Target, an AAA domain-containing protein from Bacillales: MKRLVIITVGKTHSGKTTFARALEKELPHSFVMDQDNQAEFINTHYEKLQPAKGPNTFKHGLSKFIVDYAKEHTNLHLIISNSNRSKNGRLYLLNELFPQNEYVRILVHFDIPDDVLYERVARSTRSTNIFRGGYSSFKEVFDRQ

Starting minibinder: SEEEEEELEELLEELDEILDILKRALKRILEELDDDDEKVEIKFKVSVEKKDGGRRLNADLTIKIVDPDDDDEEEVTIKVGGSRIEVSRRRSN

Predicted starting complex, target first:
């Protein structure tokens, strides 16, 4: 049976992480890779290594290592919980990391109205320690997007 | 205000219910994949409808299953609004 990769697409608080975690519980032999976990880990323990400007190379490198490890050392299905709004980023995922001959590729696009997203951000209980620059709330980040 | 907080809570509960429908639909698709060679694309769109001074969510869930070796594609659309669920199915050659 071909291995599954499920890739979410959408803005923050669009429900991608809630969906991904619920799916992991129901899909045997799967795991969620959520870049927000890496961001929180870096901000908490390795803030001095984080680039002040430009590409977030530490976060992306750590995320790629986790994906590569799962691909090489496990047969787990992968649930990728990122925004994945960049077309070039999606092309990289589909063409380089998860080729058609090895994976069944499932794209889940979350198209949620901005006013609903704003309400979810305002009421979120998730950690804000995932953003560079020391923002104190998801509202601050969302308003600046 | 207390009314705005109640509307918000109801709206977020509707979204969670709609997300659960998405999860169940995907789980059924995964259970029915006998041949792993197909591509699946799911579009999950939520819209807001203003009705009677309040807001309600409507959801469109479109599931496309494409066989890479021919022109055939199967499309299932599930529409959720209020207490209604509509399902339509289309095959193209």
């Amino acid at each position: 049976m071909k291995r599954l990769v499920i890739i979410t697409v959408g803005k923050t608080h669009s429900g991608k992480t809630t969906f991904a975690r619920a799916l992991e519980k129901e899909l045997p032999h799967s795991f969620v890779m959520d870049q927000d976990n890496q961001a929180e880990f870096i901000n908490t323990h390795y803030e001095k290594l984080q680039p002040a400007k430009g590409p977030n190379t530490f976060k992306h490198g750590l995320s790629k290592f986790i994906v590569d490890y799962a691909k090489e050392h496990t047969n787990l299905h992968l649930i990728i919980s990122n925004s994945n709004r960049s077309k070039n980023g999606r092309l990289y995922l589909l063409n380089e990391l998860f080729p058609q001959n090895e994976y069944v590729r499932i794209l889940v696009h979350f198209d949620i109205p901005d006013d609903v997203l704003y309400e979810r951000v305002a009421r979120s209980t998730r950690s804000t320690n995932i953003f560079r620059g020391g923002y104190s709330s998801f509202k601050e980040v969302f308003d600046r997007q | 205000s207390e009314e705005e907080e109640e509307e918000l809570e109801e709206l977020l509960e509707e979204l969670d219910e709609i997300l659960d429908i998405l999860k169940r639909a995907l789980k059924r698709i995964l259970e029915e994949l006998d041949d792993d060679d197909e591509k699946v694309e799911i579009k999950f769109k939520v819209s807001v409808e203003k009705k009677d001074g309040g807001r309600r969510l409507n959801a469109d869930l479109t599931i496309k299953i494409v066989d890479p070796d021919d022109d055939d594609e199967e499309e299932v659309t599930i529409k959720v609004g209020g207490s209604r669920i509509e399902v339509s199915r289309r095959r193209s050659n």

All structures and outcomes here are computed, so the rankings reflect predicted interfaces and not measured affinities.

## Trial 1: I42V

With I42V, the modelled interface improves, and the variant becomes the current lead. Like isoleucine, valine in this first binder strand makes backbone hydrogen bonds to target Leu107 and His109 and rests against Val108. A few helix contacts shift, but they do not clearly explain the gain.

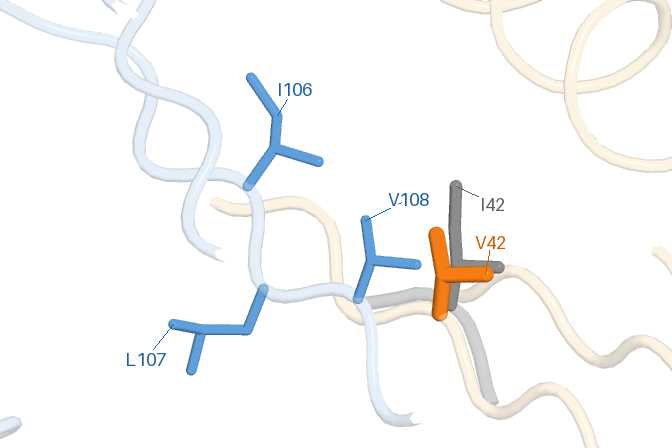
I42V beside target Ile106, Leu107 and Val108, with the old side chain gray, the new one orange and target residues blue. The close-ups each come from a single predicted structure, whose polar contacts are dashed; the description keeps to bonds found in a majority of the models.

## Trial 2: L30I

L30I ranks higher and is carried forward. Either side chain reaches from the binder's first helix to target Leu4 and Ile106. Since the partners are unchanged, isoleucine's shape may simply fit this hydrophobic patch better.

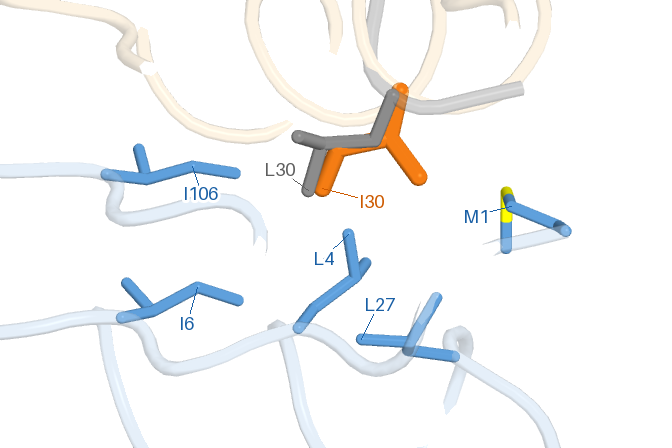
L30I near target Leu4, Ile6, Leu27 and Ile106.

## Trial 3: V40Q

Predicted binding is far weaker with V40Q, so valine stays. Binder Val40 covers target Ile106 and pairs its backbone with Arg105 and Leu107. Glutamine only grazes this stretch, and binder Glu38 also loses its hydrogen bonds to target Arg105. A polar amide on a nonpolar surface seems to loosen this end of the strand.

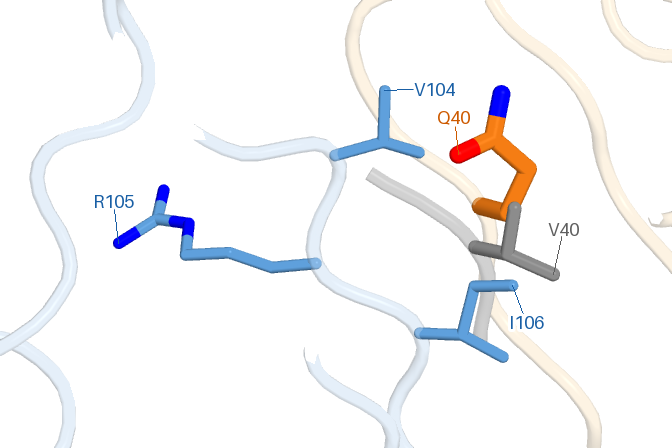
V40Q opposite target Val104, Arg105 and Ile106.

## Trial 4: L19S/L22V

L19S/L22V ranks far lower and is dropped. In the binder helix, Leu19 meets target Gly15 and Phe110, while Leu22 meets target Phe19 and Phe110. Serine scarcely reaches Phe19, and valine keeps that ring but loses Phe110. Reduced hydrophobic cover is a likely cost, though the effects of the two mutations cannot be separated.

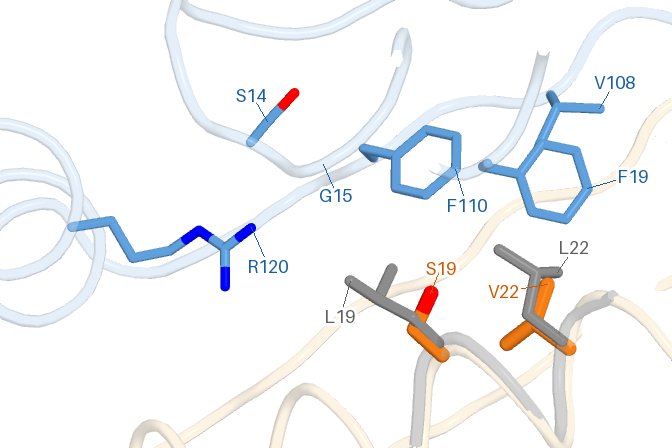
L19S/L22V with target Gly15, Phe19, Val108 and Phe110.

## Trial 5: V40M

V40M is inferior by the score, leaving the current lead unchanged. Methionine preserves the backbone pairing and the contact with target Ile106, but binder Leu26 loses Ile106 and binder Glu38 loses a hydrogen bond to target Arg105. Together with V40Q, this suggests that the site prefers a compact, β-branched hydrophobic residue, a type well suited to strands.

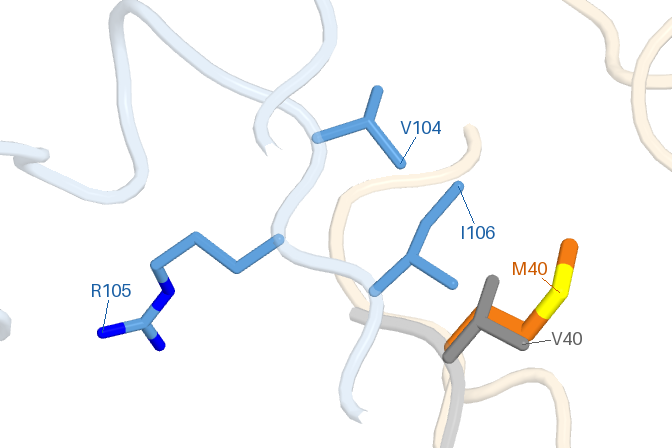
V40M alongside target Val104, Arg105 and Ile106.

## Trial 6: L15F/K23L

Predicted affinity is higher for L15F/K23L, and both helix mutations join the current lead. Binder Phe15 keeps leucine's contact with target Arg120 and adds Ile112 and Val116. Binder Leu23 retains target Phe19 and Ala22 and gains the target's own Leu23. Lysine's salt bridge to target Glu26 disappears, but binder Arg24 forms one, while binder Leu19 trades target Phe110 for Thr18. Broader nonpolar contact may explain the gain, which cannot be assigned to either mutation alone.

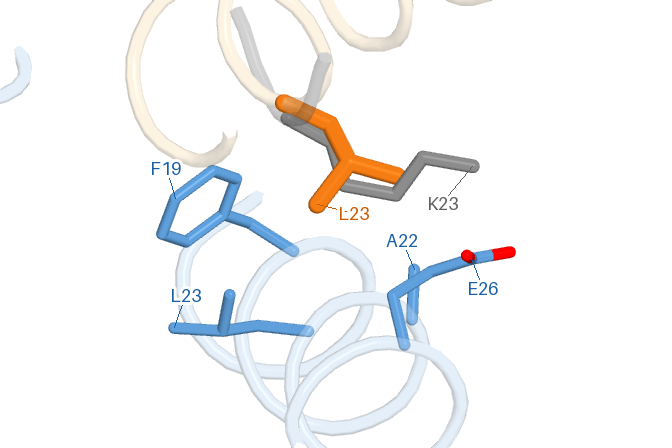
K23L among target Phe19, Ala22, Leu23 and Glu26.

## Trial 7: L8Y

L8Y ranks about level with the current lead and is not kept. Leu8, early in the binder helix, lies against target Glu119. Tyrosine also reaches target Arg126, with no evident benefit.

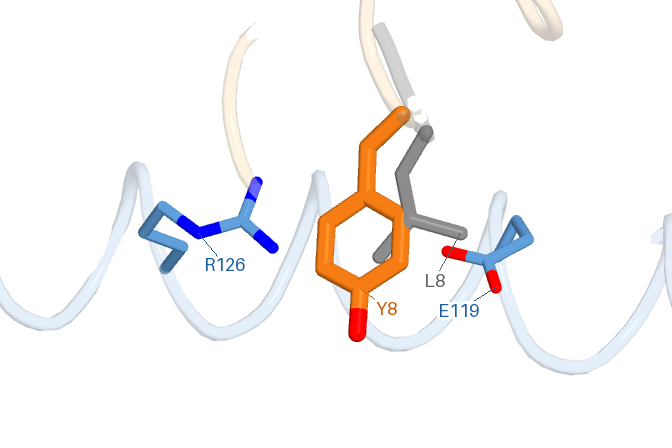
L8Y near target Glu119 and Arg126.

## Trial 8: F44K

The modelled interface deteriorates sharply with F44K, which is discarded. Binder Phe44 sits against target Phe110 and Ile112 while its backbone bonds to His109 and Asp111. Lysine holds no lasting contact, and the binder adopts a different pose. The ring probably anchors the strand at a site where burying a charge is costly.

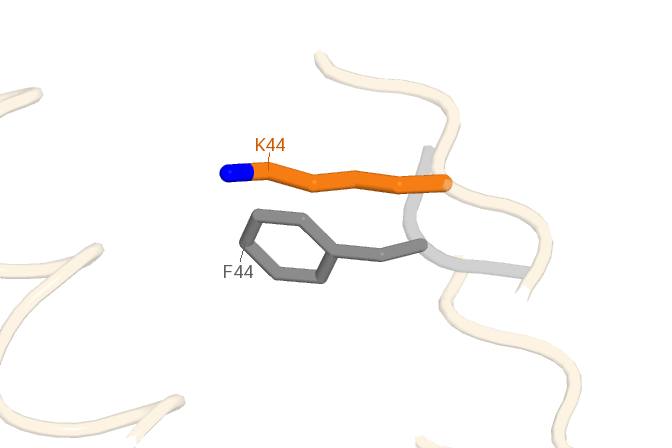
F44K with the old binder laid onto the new pose and no target residue close enough to draw.

## Trial 9: L8E

L8E leaves predicted binding essentially unchanged, so leucine remains. Glutamate forms a salt bridge with target Arg126 but lies close to the like charge of Glu119, and the two effects may cancel. New contacts from binder Leu12 to target Arg120 and binder Arg55 to target Glu119 bring no net gain.

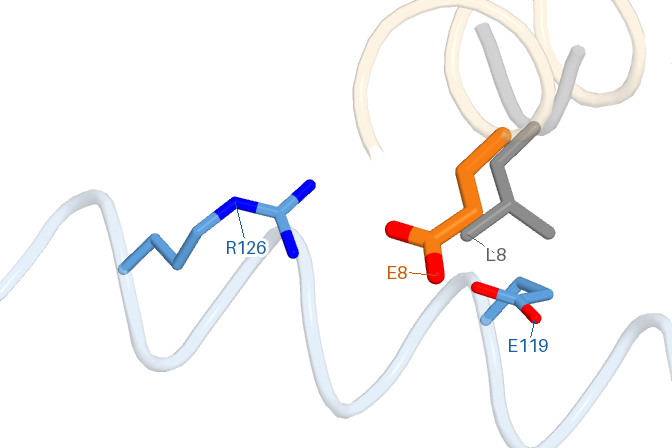
L8E with target Glu119 and Arg126.

## Trial 10: E38S

E38S is comparable by the score and is not adopted. Serine gives up glutamate's contact with target Gln100 but keeps the hydrogen bonds to Arg105. This strand position appears to contribute mainly through its backbone.

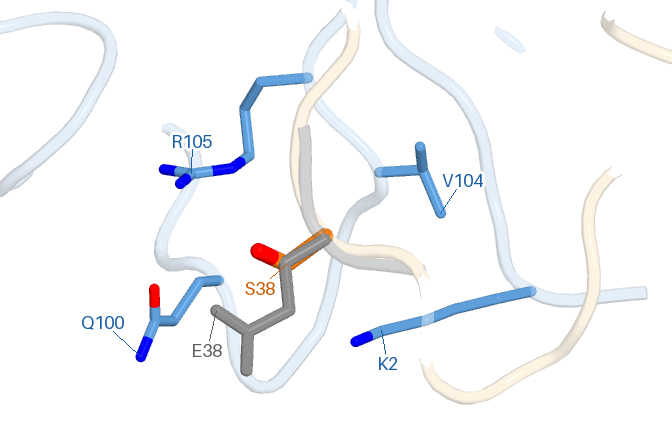
E38S near target Lys2, Gln100, Val104 and Arg105.

## Trial 11: D35N

The ranking hardly moves with D35N, and the current lead stands. Charged or neutral, this binder loop residue only brushes target Met1 and Lys2. The salt bridge from binder Arg24 to target Glu26 is lost without apparent cost.

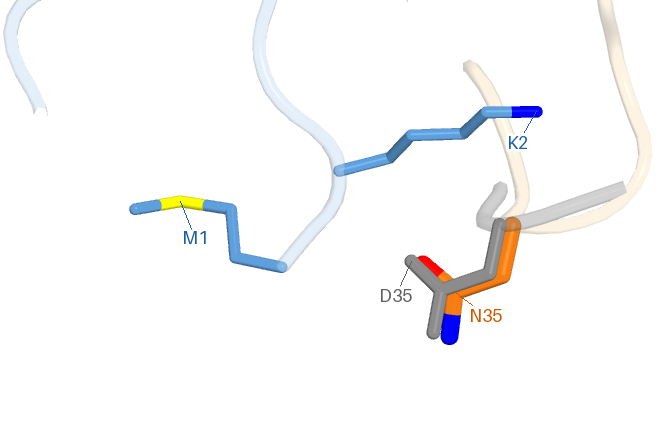
D35N beside target Met1 and Lys2.

## Trial 12: L57W

L57W gives lower predicted affinity and is set aside. Leu57, on the binder's second strand, is at the edge of contact with target Val116, whereas tryptophan finds no consistent partner. Binder Arg24, Leu26 and Val48 lose target Glu26, Ile106 and Pro113 respectively, suggesting that the bulky ring disturbs the fit elsewhere.

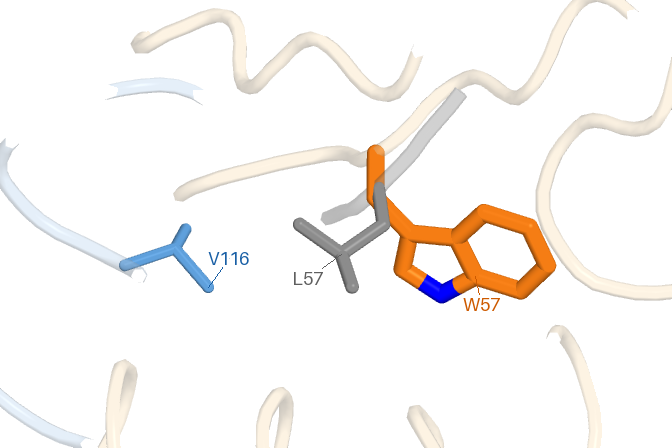
L57W near target Val116.

## Trial 13: L57F

L57F ranks lower, so Leu57 stays. Phenylalanine does engage target Val116, and binder Leu8 and Ile30 gain target Arg123 and Leu27 respectively. Yet binder Leu26 and Val48 lose the same contacts as with tryptophan. Either aromatic ring may change how the helix and strand sit on the target.

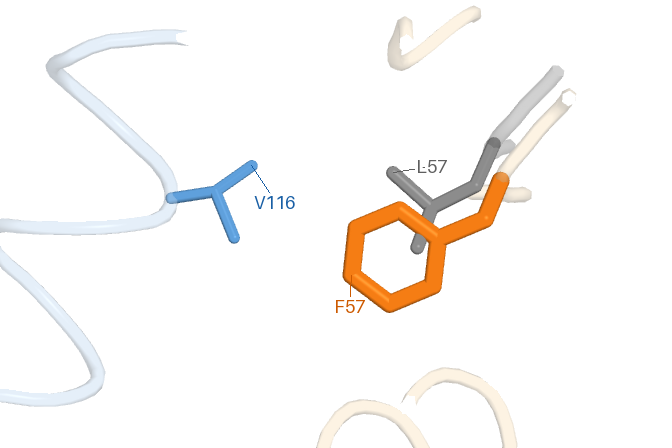
L57F beside target Val116.

## Trial 14: L26N/L33Y

L26N/L33Y is far inferior by the score and is rejected. In the current lead, binder Leu26 contacts target Phe19 and Ile106, while the binder's loop residue Leu33 skims target Leu4, Val104 and Ile106. The variant cannot be placed reliably, so its contacts are unknown. Polar asparagine in a hydrophobic site is a plausible cause, but tyrosine may also contribute.

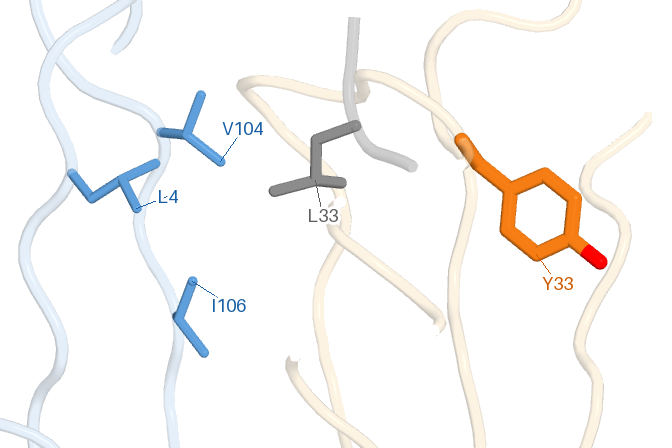
L33Y with target Leu4, Val104 and Ile106, the variant laid onto the earlier design's pose.

## Trial 15: L8A

Predicted binding is stronger with L8A, which enters the current lead. Alanine still touches target Glu119. Binder Leu12 gains target Arg120, binder Val48 gains target Asp115, and binder Arg55 forms a salt bridge with Glu119, although the bridge from binder Arg24 to target Glu26 goes. A small side chain may let its neighbours settle better than leucine, tyrosine or glutamate does. L8E produced some of the same contacts without a gain, so they are only a partial explanation.

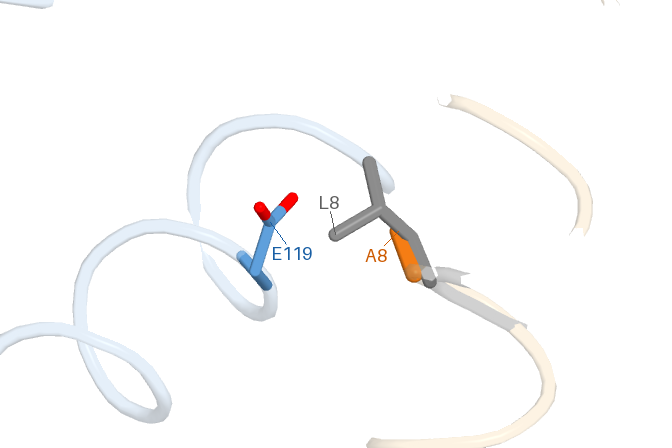
L8A next to target Glu119.

## Trial 16: E38G

With E38G, predicted affinity is about the same, and glutamate is retained. Like serine, glycine loses target Gln100 but preserves the hydrogen bonds to Arg105, again pointing to a backbone role. Binder Pro68 picks up the contact with Gln100.

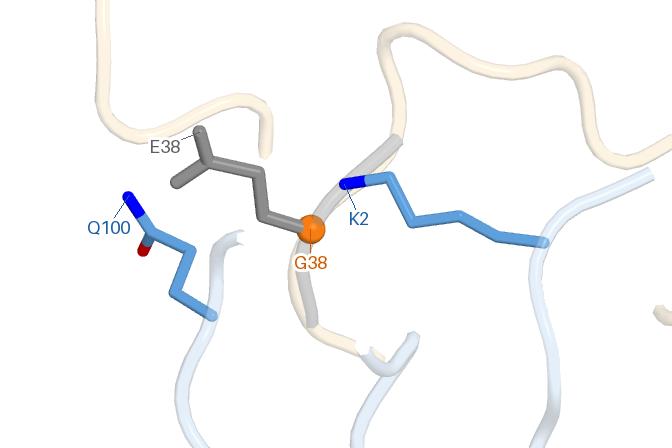
E38G near target Lys2 and Gln100.

## Trial 17: D20E

D20E makes no appreciable difference to the ranking and is not carried forward. Neither acid at this binder helix position makes sustained contact with the target, so the extra length probably has little to act on.

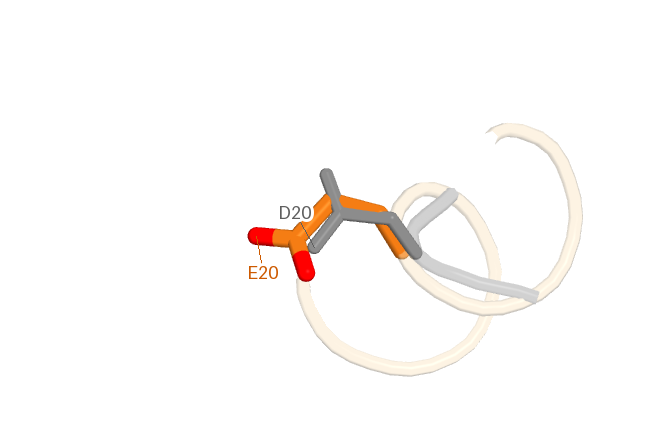
D20E, with no target residue near enough to draw.

## Trial 18: A8E/L33F

With A8E/L33F, the modelled interface deteriorates, and neither mutation is kept. Binder Phe33 engages target Leu4, Val104 and Ile106 more fully than leucine, but binder Glu8 puts a negative charge beside target Glu119. Binder Glu38, Glu41 and Val48 lose target Gln100, Leu107 and Asp115 respectively. Giving up alanine could account for the decline, given the earlier results at position 8, but L33F is untested alone.

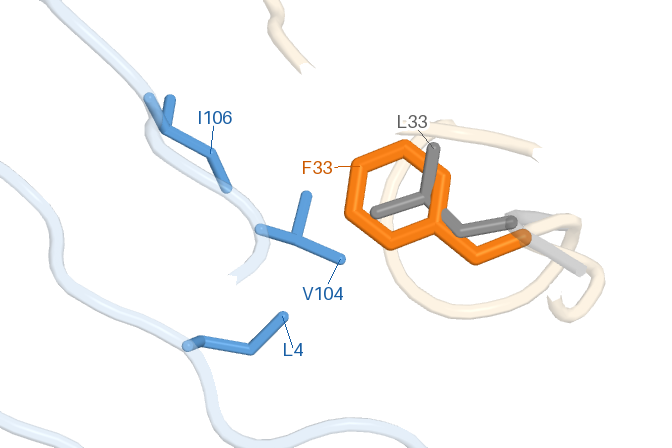
L33F against target Leu4, Val104 and Ile106.

## The final design

The best design comes from trial 15, carries L8A/L15F/K23L/L30I/I42V, and ranks far higher than the start, with a confidently predicted interface.

Final sequence: SEEEEEEAEELLEEFDEILDILLRALKRIIEELDDDDEKVEVKFKVSVEKKDGGRRLNADLTIKIVDPDDDDEEEVTIKVGGSRIEVSRRRSN

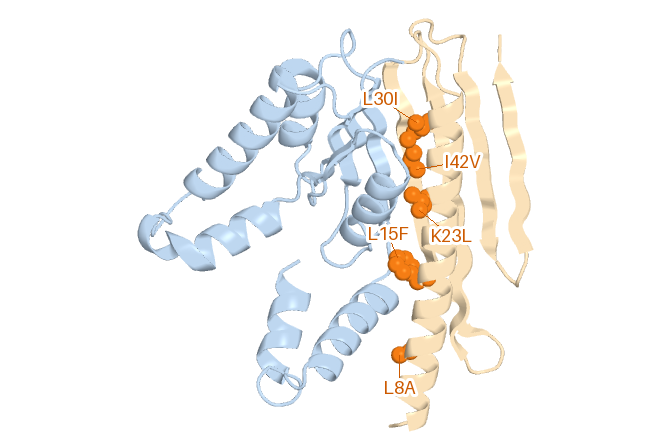
The whole final complex, with the target pale blue, the binder pale orange and side chains that differ from the start as orange spheres.

The predictions favor a binder strand that pairs with target residues Arg105 to Asp111 through the backbones of binder positions 38, 40, 42, 44 and 46. Compact valines suit positions 40 and 42, and Phe44 appears to anchor the strand against target Phe110 and Ile112. Position 38 tolerates serine or glycine.

Alongside it, they favor a helix with a hydrophobic face. Binder Phe15 meets target Ile112 and Val116, binder leucines 22, 23 and 26 gather around target Phe19, and binder Ile30 covers target Leu4 and Ile106. Alanine does best among the residues tried at position 8. Complementary charges complete the interface, pairing binder Asp16 with target Arg120, binder Lys27 with target Glu26, and binder Arg55 with target Asp115 and Glu119.

They disfavor long or polar side chains at binder position 40, lysine at 44 and aromatic rings at 57. Shrinking the leucines at 19, 22 and 26 or making them polar also looks unfavorable, though that evidence comes only from paired mutations.